The starting design is a helical minibinder of 89 residues that lies against a NadR/Ttd14 AAA domain-containing protein from Gammaproteobacteria, mainly through its first two helices. All structures and binding effects here are computed, and none has been tested by experiment.

Target sequence: MVKPVFLGVTGTHSTGKSTFCEALKVSLECKGICVATIPSFGKLAVQQGIPLLTQHTYDSTMWFIDRTLEAQRTAADSAEVILVDRPIIDAVAYWNAAVEHRGKPAPMHQVDAVKSLITSQLPGYTTIVATRLDSSIALGPGRDTNLPFRASVDSHLHQILSDFGIQHQMLVPDVRDALLDSLHTQILRKLEHL

Starting binder: GESDESEVARKLREANQEDREEAARLMQMMFEMMRQFGPGNDDRQLALYFYLLDDLADAADRELLAAFFRALEAGDLDEARRVLREFAQ

Binder helix 1 runs along target Glu22, Val26 and Cys30 and continues to Lys43. Helix 2 covers target Val46, Leu52 and Leu53, while its Asp54 and Asp55 pair with basic target residues. Helix 3 reaches target Arg143. Each variant is made by swapping binder residues in the template, the best design so far.

With proline in place of Arg44, predicted affinity is far lower. The arginine, in helix 2, rests against target Gly49, whereas the variant cannot be placed reliably. Proline may distort the helix as well as remove that contact.

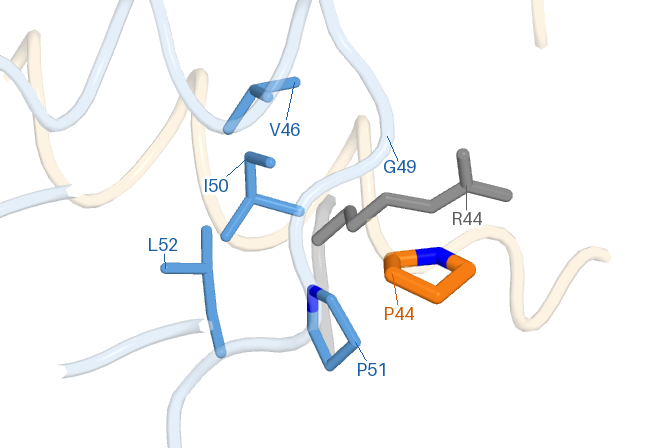
Proline (new, orange) in place of Arg44 (old, gray), laid onto the earlier pose near target Val46 and Gly49 (blue). In every panel, a dashed line is a polar contact in that particular model; the description keeps to bonds found in a majority of the models.

Aspartate in place of Phe69 scores far below the template. The helix 3 ring lies against target Arg143, and without it no dependable binding mode emerges. Although aspartate complements arginine in charge, it probably cannot replace the ring's broad packing surface.

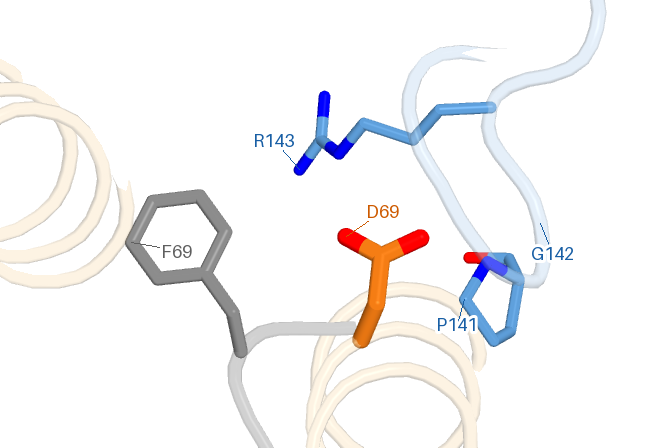
Aspartate in place of Phe69, overlaid on the earlier pose beside target Pro141 and Arg143.

Tyrosine in place of Leu48 is predicted to impair binding severely. Leucine, on helix 2, meets target Val46. The variant's position is uncertain, but a larger ring with a polar tip may fit this nonpolar contact poorly.

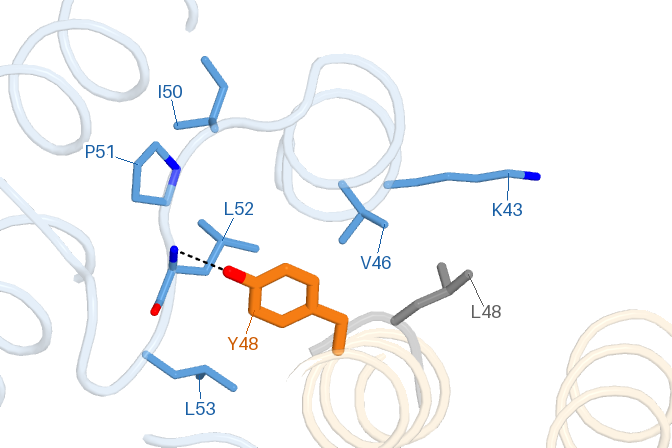
Tyrosine in place of Leu48, with target Lys43, Val46 and Leu52.

A variant with phenylalanine in place of Glu22 and tyrosine in place of Phe50 comes out behind in the prediction. Phe22 still touches target Lys43 but gives up the salt bridge, and Tyr50 keeps target His13 while exchanging Leu53 for Leu139. Either swap could be responsible, and new contacts elsewhere with target Gln47 and Lys43 do not compensate.

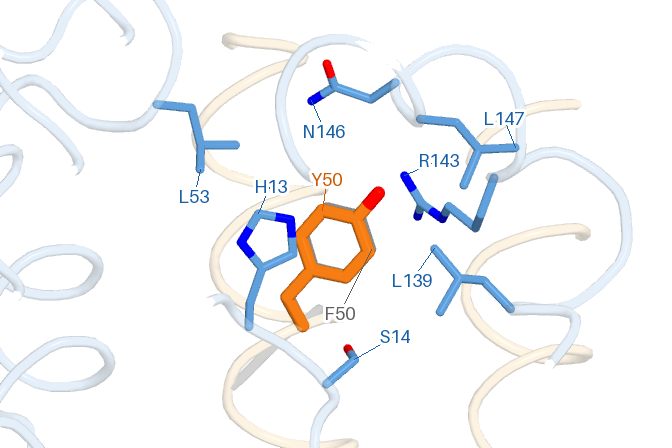
Tyrosine in place of Phe50, among target His13, Leu53 and Leu139.

Together, tryptophan in place of Tyr49 and threonine in place of Phe50 are expected to reduce affinity sharply. In the template's helix 2, Tyr49 lies against target Arg143, and Phe50 against target His13 and Leu53. The variant has no trustworthy pose, so crowding from one swap cannot be distinguished from lost packing at the other.

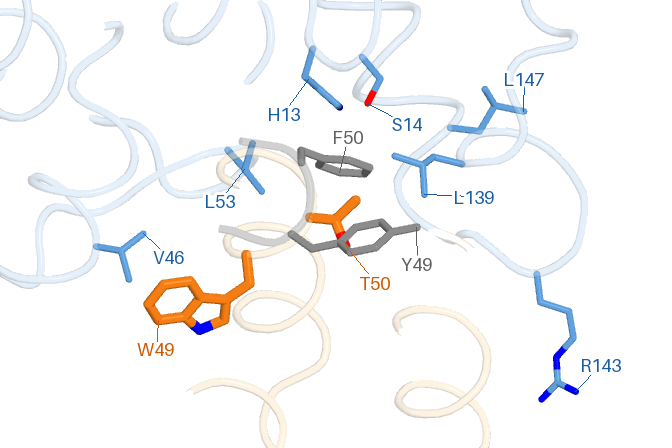
Tryptophan in place of Tyr49 and threonine in place of Phe50, near target His13, Leu53 and Arg143.

Proline in place of Glu73 scores above the template and is carried forward. A salt bridge from helix 3 to target Arg143 gives way to a glancing contact. Binder Leu26 and Arg44 now reach target Gln47, and binder Leu52 meets target Lys43. Those same contacts appear in the lower-scoring Phe22 and Tyr50 variant, so they do not fully explain the gain.

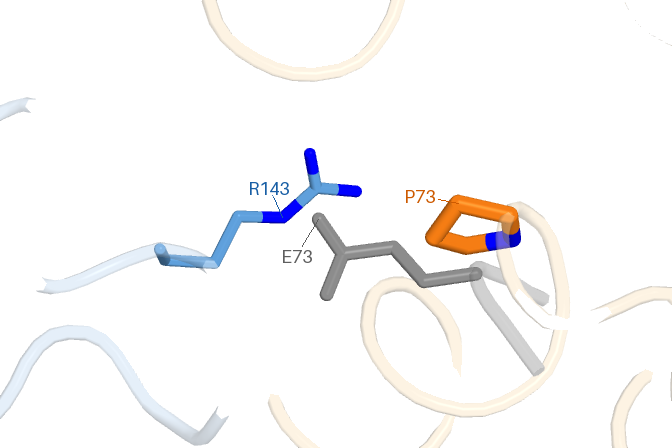
Proline in place of Glu73, beside target Arg143.

Predicted affinity is much lower with asparagine in place of Asp43. The aspartate, early in helix 2, hydrogen-bonds to target Thr54, and the variant cannot be positioned with confidence. Asparagine can also form hydrogen bonds, so the contacts leave this loss unexplained.

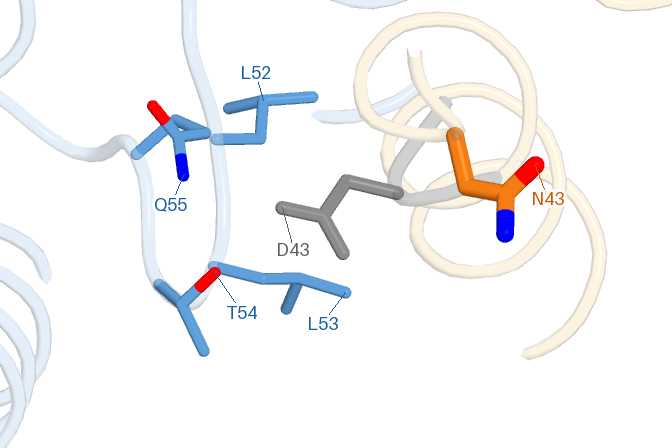
Asparagine in place of Asp43, superimposed on the earlier pose near target Thr54 and Gln55.

Lysine in place of Leu12 is predicted to impair binding. Leucine, on helix 1, sits against target Glu22 and Val26, while lysine finds no lasting partner despite the nearby acid. Binder Asp4 also loses its salt bridge to target Lys31, and binder Asp54 its hydrogen bond to the target Thr15 backbone. Nonpolar packing here probably helps seat the helix.

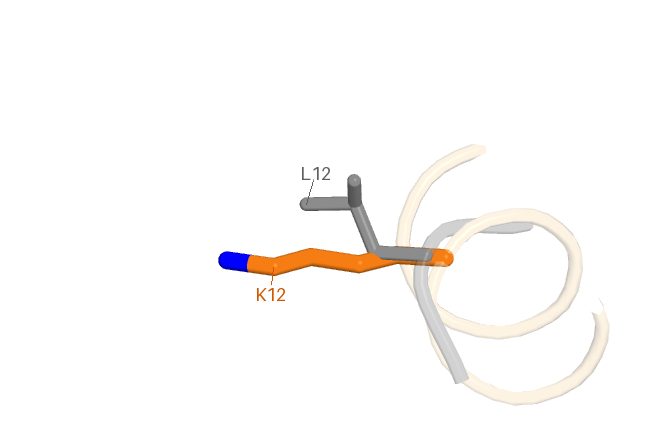
Lysine in place of Leu12, with the old binder laid onto the new pose and no target residue close enough to draw.

Glutamine in place of Leu46 scores about level with the template and is not kept. It preserves helix 2 packing with target Leu53 and Asn146, loses Arg143, and adds hydrogen bonds to Thr145 and Asn146. The polar gains may offset the lost packing.

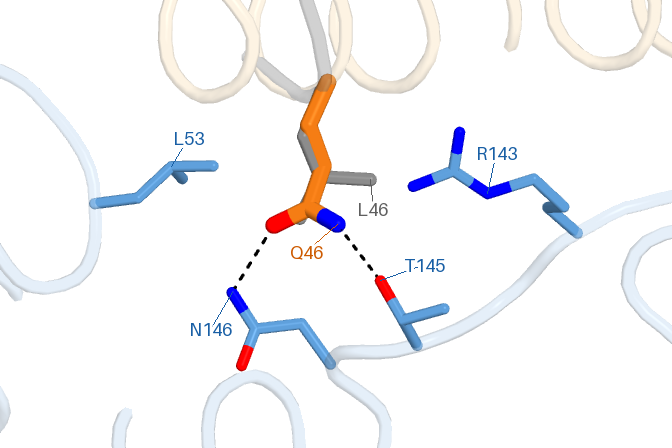
Glutamine in place of Leu46, with target Leu53, Thr145 and Asn146.

Tryptophan in place of Met29 is expected to enhance affinity, and it joins Pro73 in the template. From helix 1, methionine reaches only target Gln47, whereas tryptophan also covers Val46. The broader ring plausibly supplies better packing, even though binder Arg44 stops packing against that valine.

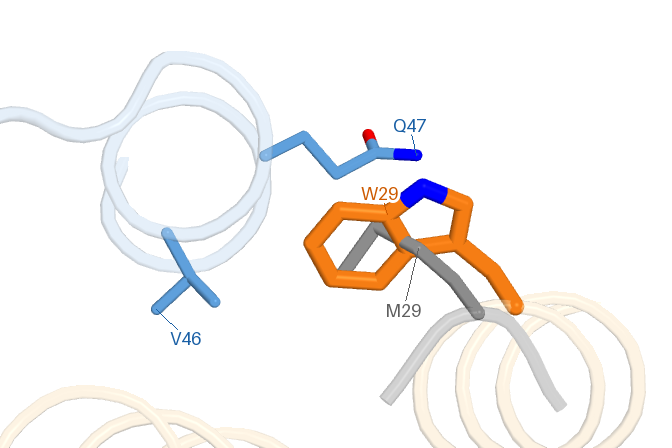
Tryptophan in place of Met29, next to target Val46 and Gln47.

With glutamine in place of Arg44, predicted affinity is essentially unchanged, and arginine stays. A hydrogen bond to the target Val46 backbone is replaced by faint contact with Val46 and Gly49. That bond seems dispensable, which suggests that proline's earlier penalty arises from its effect on the binder backbone.

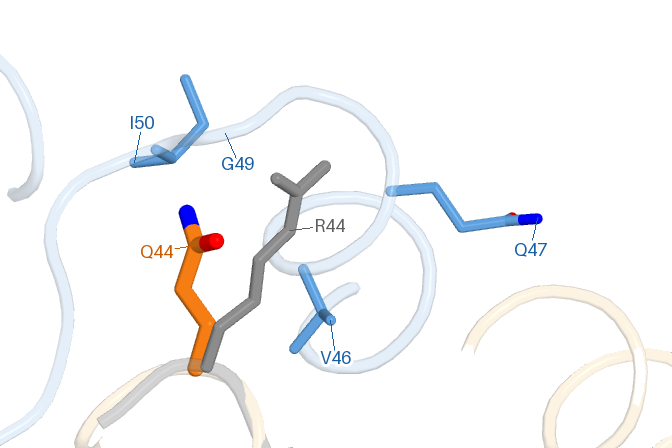
Glutamine in place of Arg44, near target Val46 and Gly49.

Combining arginine in place of Lys11 with tyrosine in place of Met34 makes little difference to the prediction, and neither helix 1 swap is retained. Arg11 keeps the contacts with target Val26 and Cys30 and adds a salt bridge to Glu29, perhaps too exposed to contribute much. Neither side chain at binder position 34 engages the target consistently.

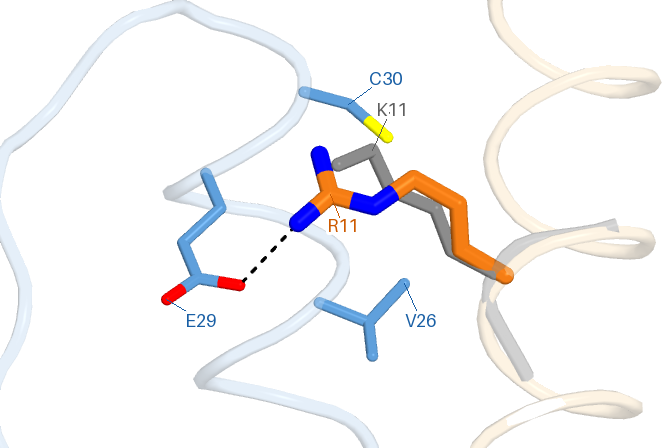
Arginine in place of Lys11, with target Val26, Glu29 and Cys30.

Proline in place of Leu26 comes out far behind in the prediction. Leucine lies across target Lys43 and Gln47, but proline only grazes Gln47. Binder Glu22 loses target Lys43, binder Val8 loses target Val26, and binder Asp55 approaches the like charge of target Asp85. Such widespread changes suggest that proline disturbs helix 1.

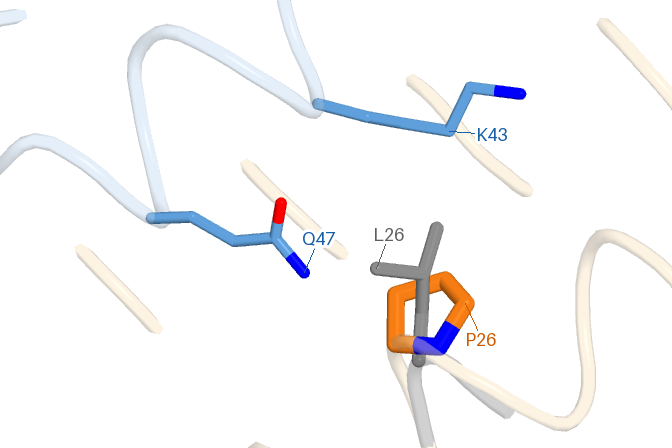
Proline in place of Leu26, beside target Lys43 and Gln47.

A variant carrying methionine in place of Trp29 and alanine in place of Leu65 scores far below the template. Position 29 loses target Val46, although binder Arg44 regains its packing there and binder Leu53 meets target Ser14. Position 65, in helix 3, has no stable target contact either way. Because the drop exceeds tryptophan's earlier gain, alanine may also weaken the binder's own core.

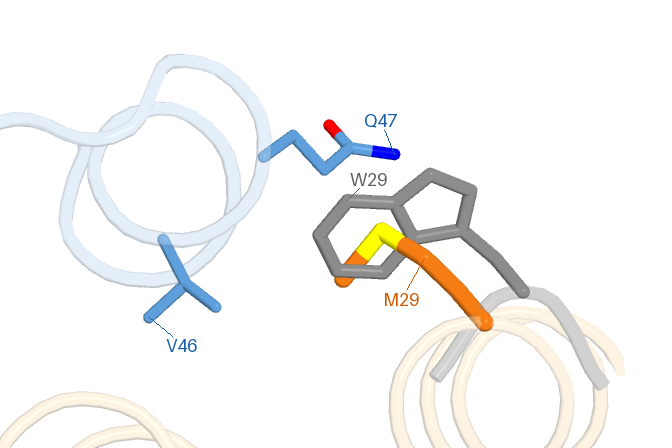
Methionine in place of Trp29, with target Val46 and Gln47.

Asparagine in place of Asp43 together with glutamate in place of Leu53 is predicted to improve binding, and both enter the template. Where leucine only brushes target Ser14, Glu53 hydrogen-bonds to it and forms a salt bridge with target Arg143. Asn43 keeps the bond to target Thr54 and touches Gln55, which also gains a hydrogen bond from binder Asn41. Asparagine alone fares badly on an earlier template, so its effect appears to depend on context. Glutamate is not tried alone, and the gain belongs to the pair.

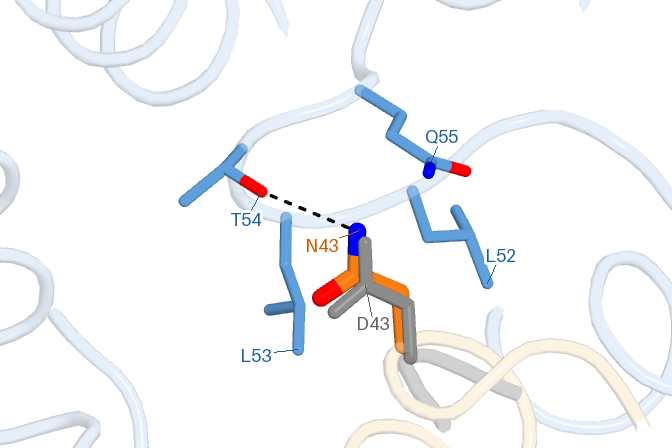
Asparagine in place of Asp43, beside target Thr54 and Gln55.

Methionine in place of Glu7 leaves predicted affinity about the same and is not adopted. Both side chains rest on target Cys30, suggesting that this helix 1 contact does not depend on charge.

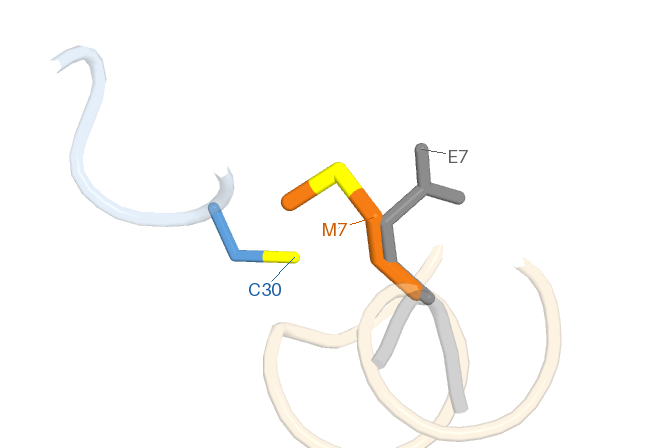
Methionine in place of Glu7, next to target Cys30.

The best design overall carries Trp29, Asn43, Glu53 and Pro73. Its predicted affinity is far higher than the starting design's, and its interface is modeled with confidence.

Final binder: GESDESEVARKLREANQEDREEAARLMQWMFEMMRQFGPGNDNRQLALYFYLEDDLADAADRELLAAFFRALPAGDLDEARRVLREFAQ

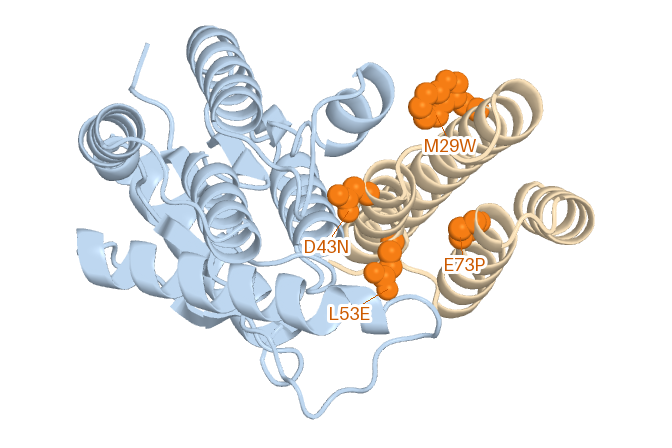
The final complex, with the target pale blue, the binder pale orange and side chains that differ from the start as orange spheres.

Against this target, the predictions favor nonpolar packing along binder helix 1: Leu12 on target Val26, Leu26 on target Lys43 and Gln47, and a large aromatic at position 29 over target Val46 and Gln47. On helix 2, they favor leucine at 48 against target Val46, and the aromatic pair Tyr49 and Phe50 by target Arg143, His13 and Leu53. Acidic side chains suit the target's basic residues: binder Glu22 and Asp55 pair with Lys43, and binder Asp54 with Lys17, although neither aspartate is varied. Binder Glu53 reaches target Arg143 and is favored in combination with Asn43. Proline is favored at binder position 73, while positions 7, 11, 34, 44 and 46 tolerate some change without predicted benefit.

The predictions argue against proline at binder positions 26 and 44, lysine at 12, tyrosine at 48, aspartate at 69 and asparagine at 43 on its own. In the cases tried, a nearby opposite charge does not justify giving up an established nonpolar contact.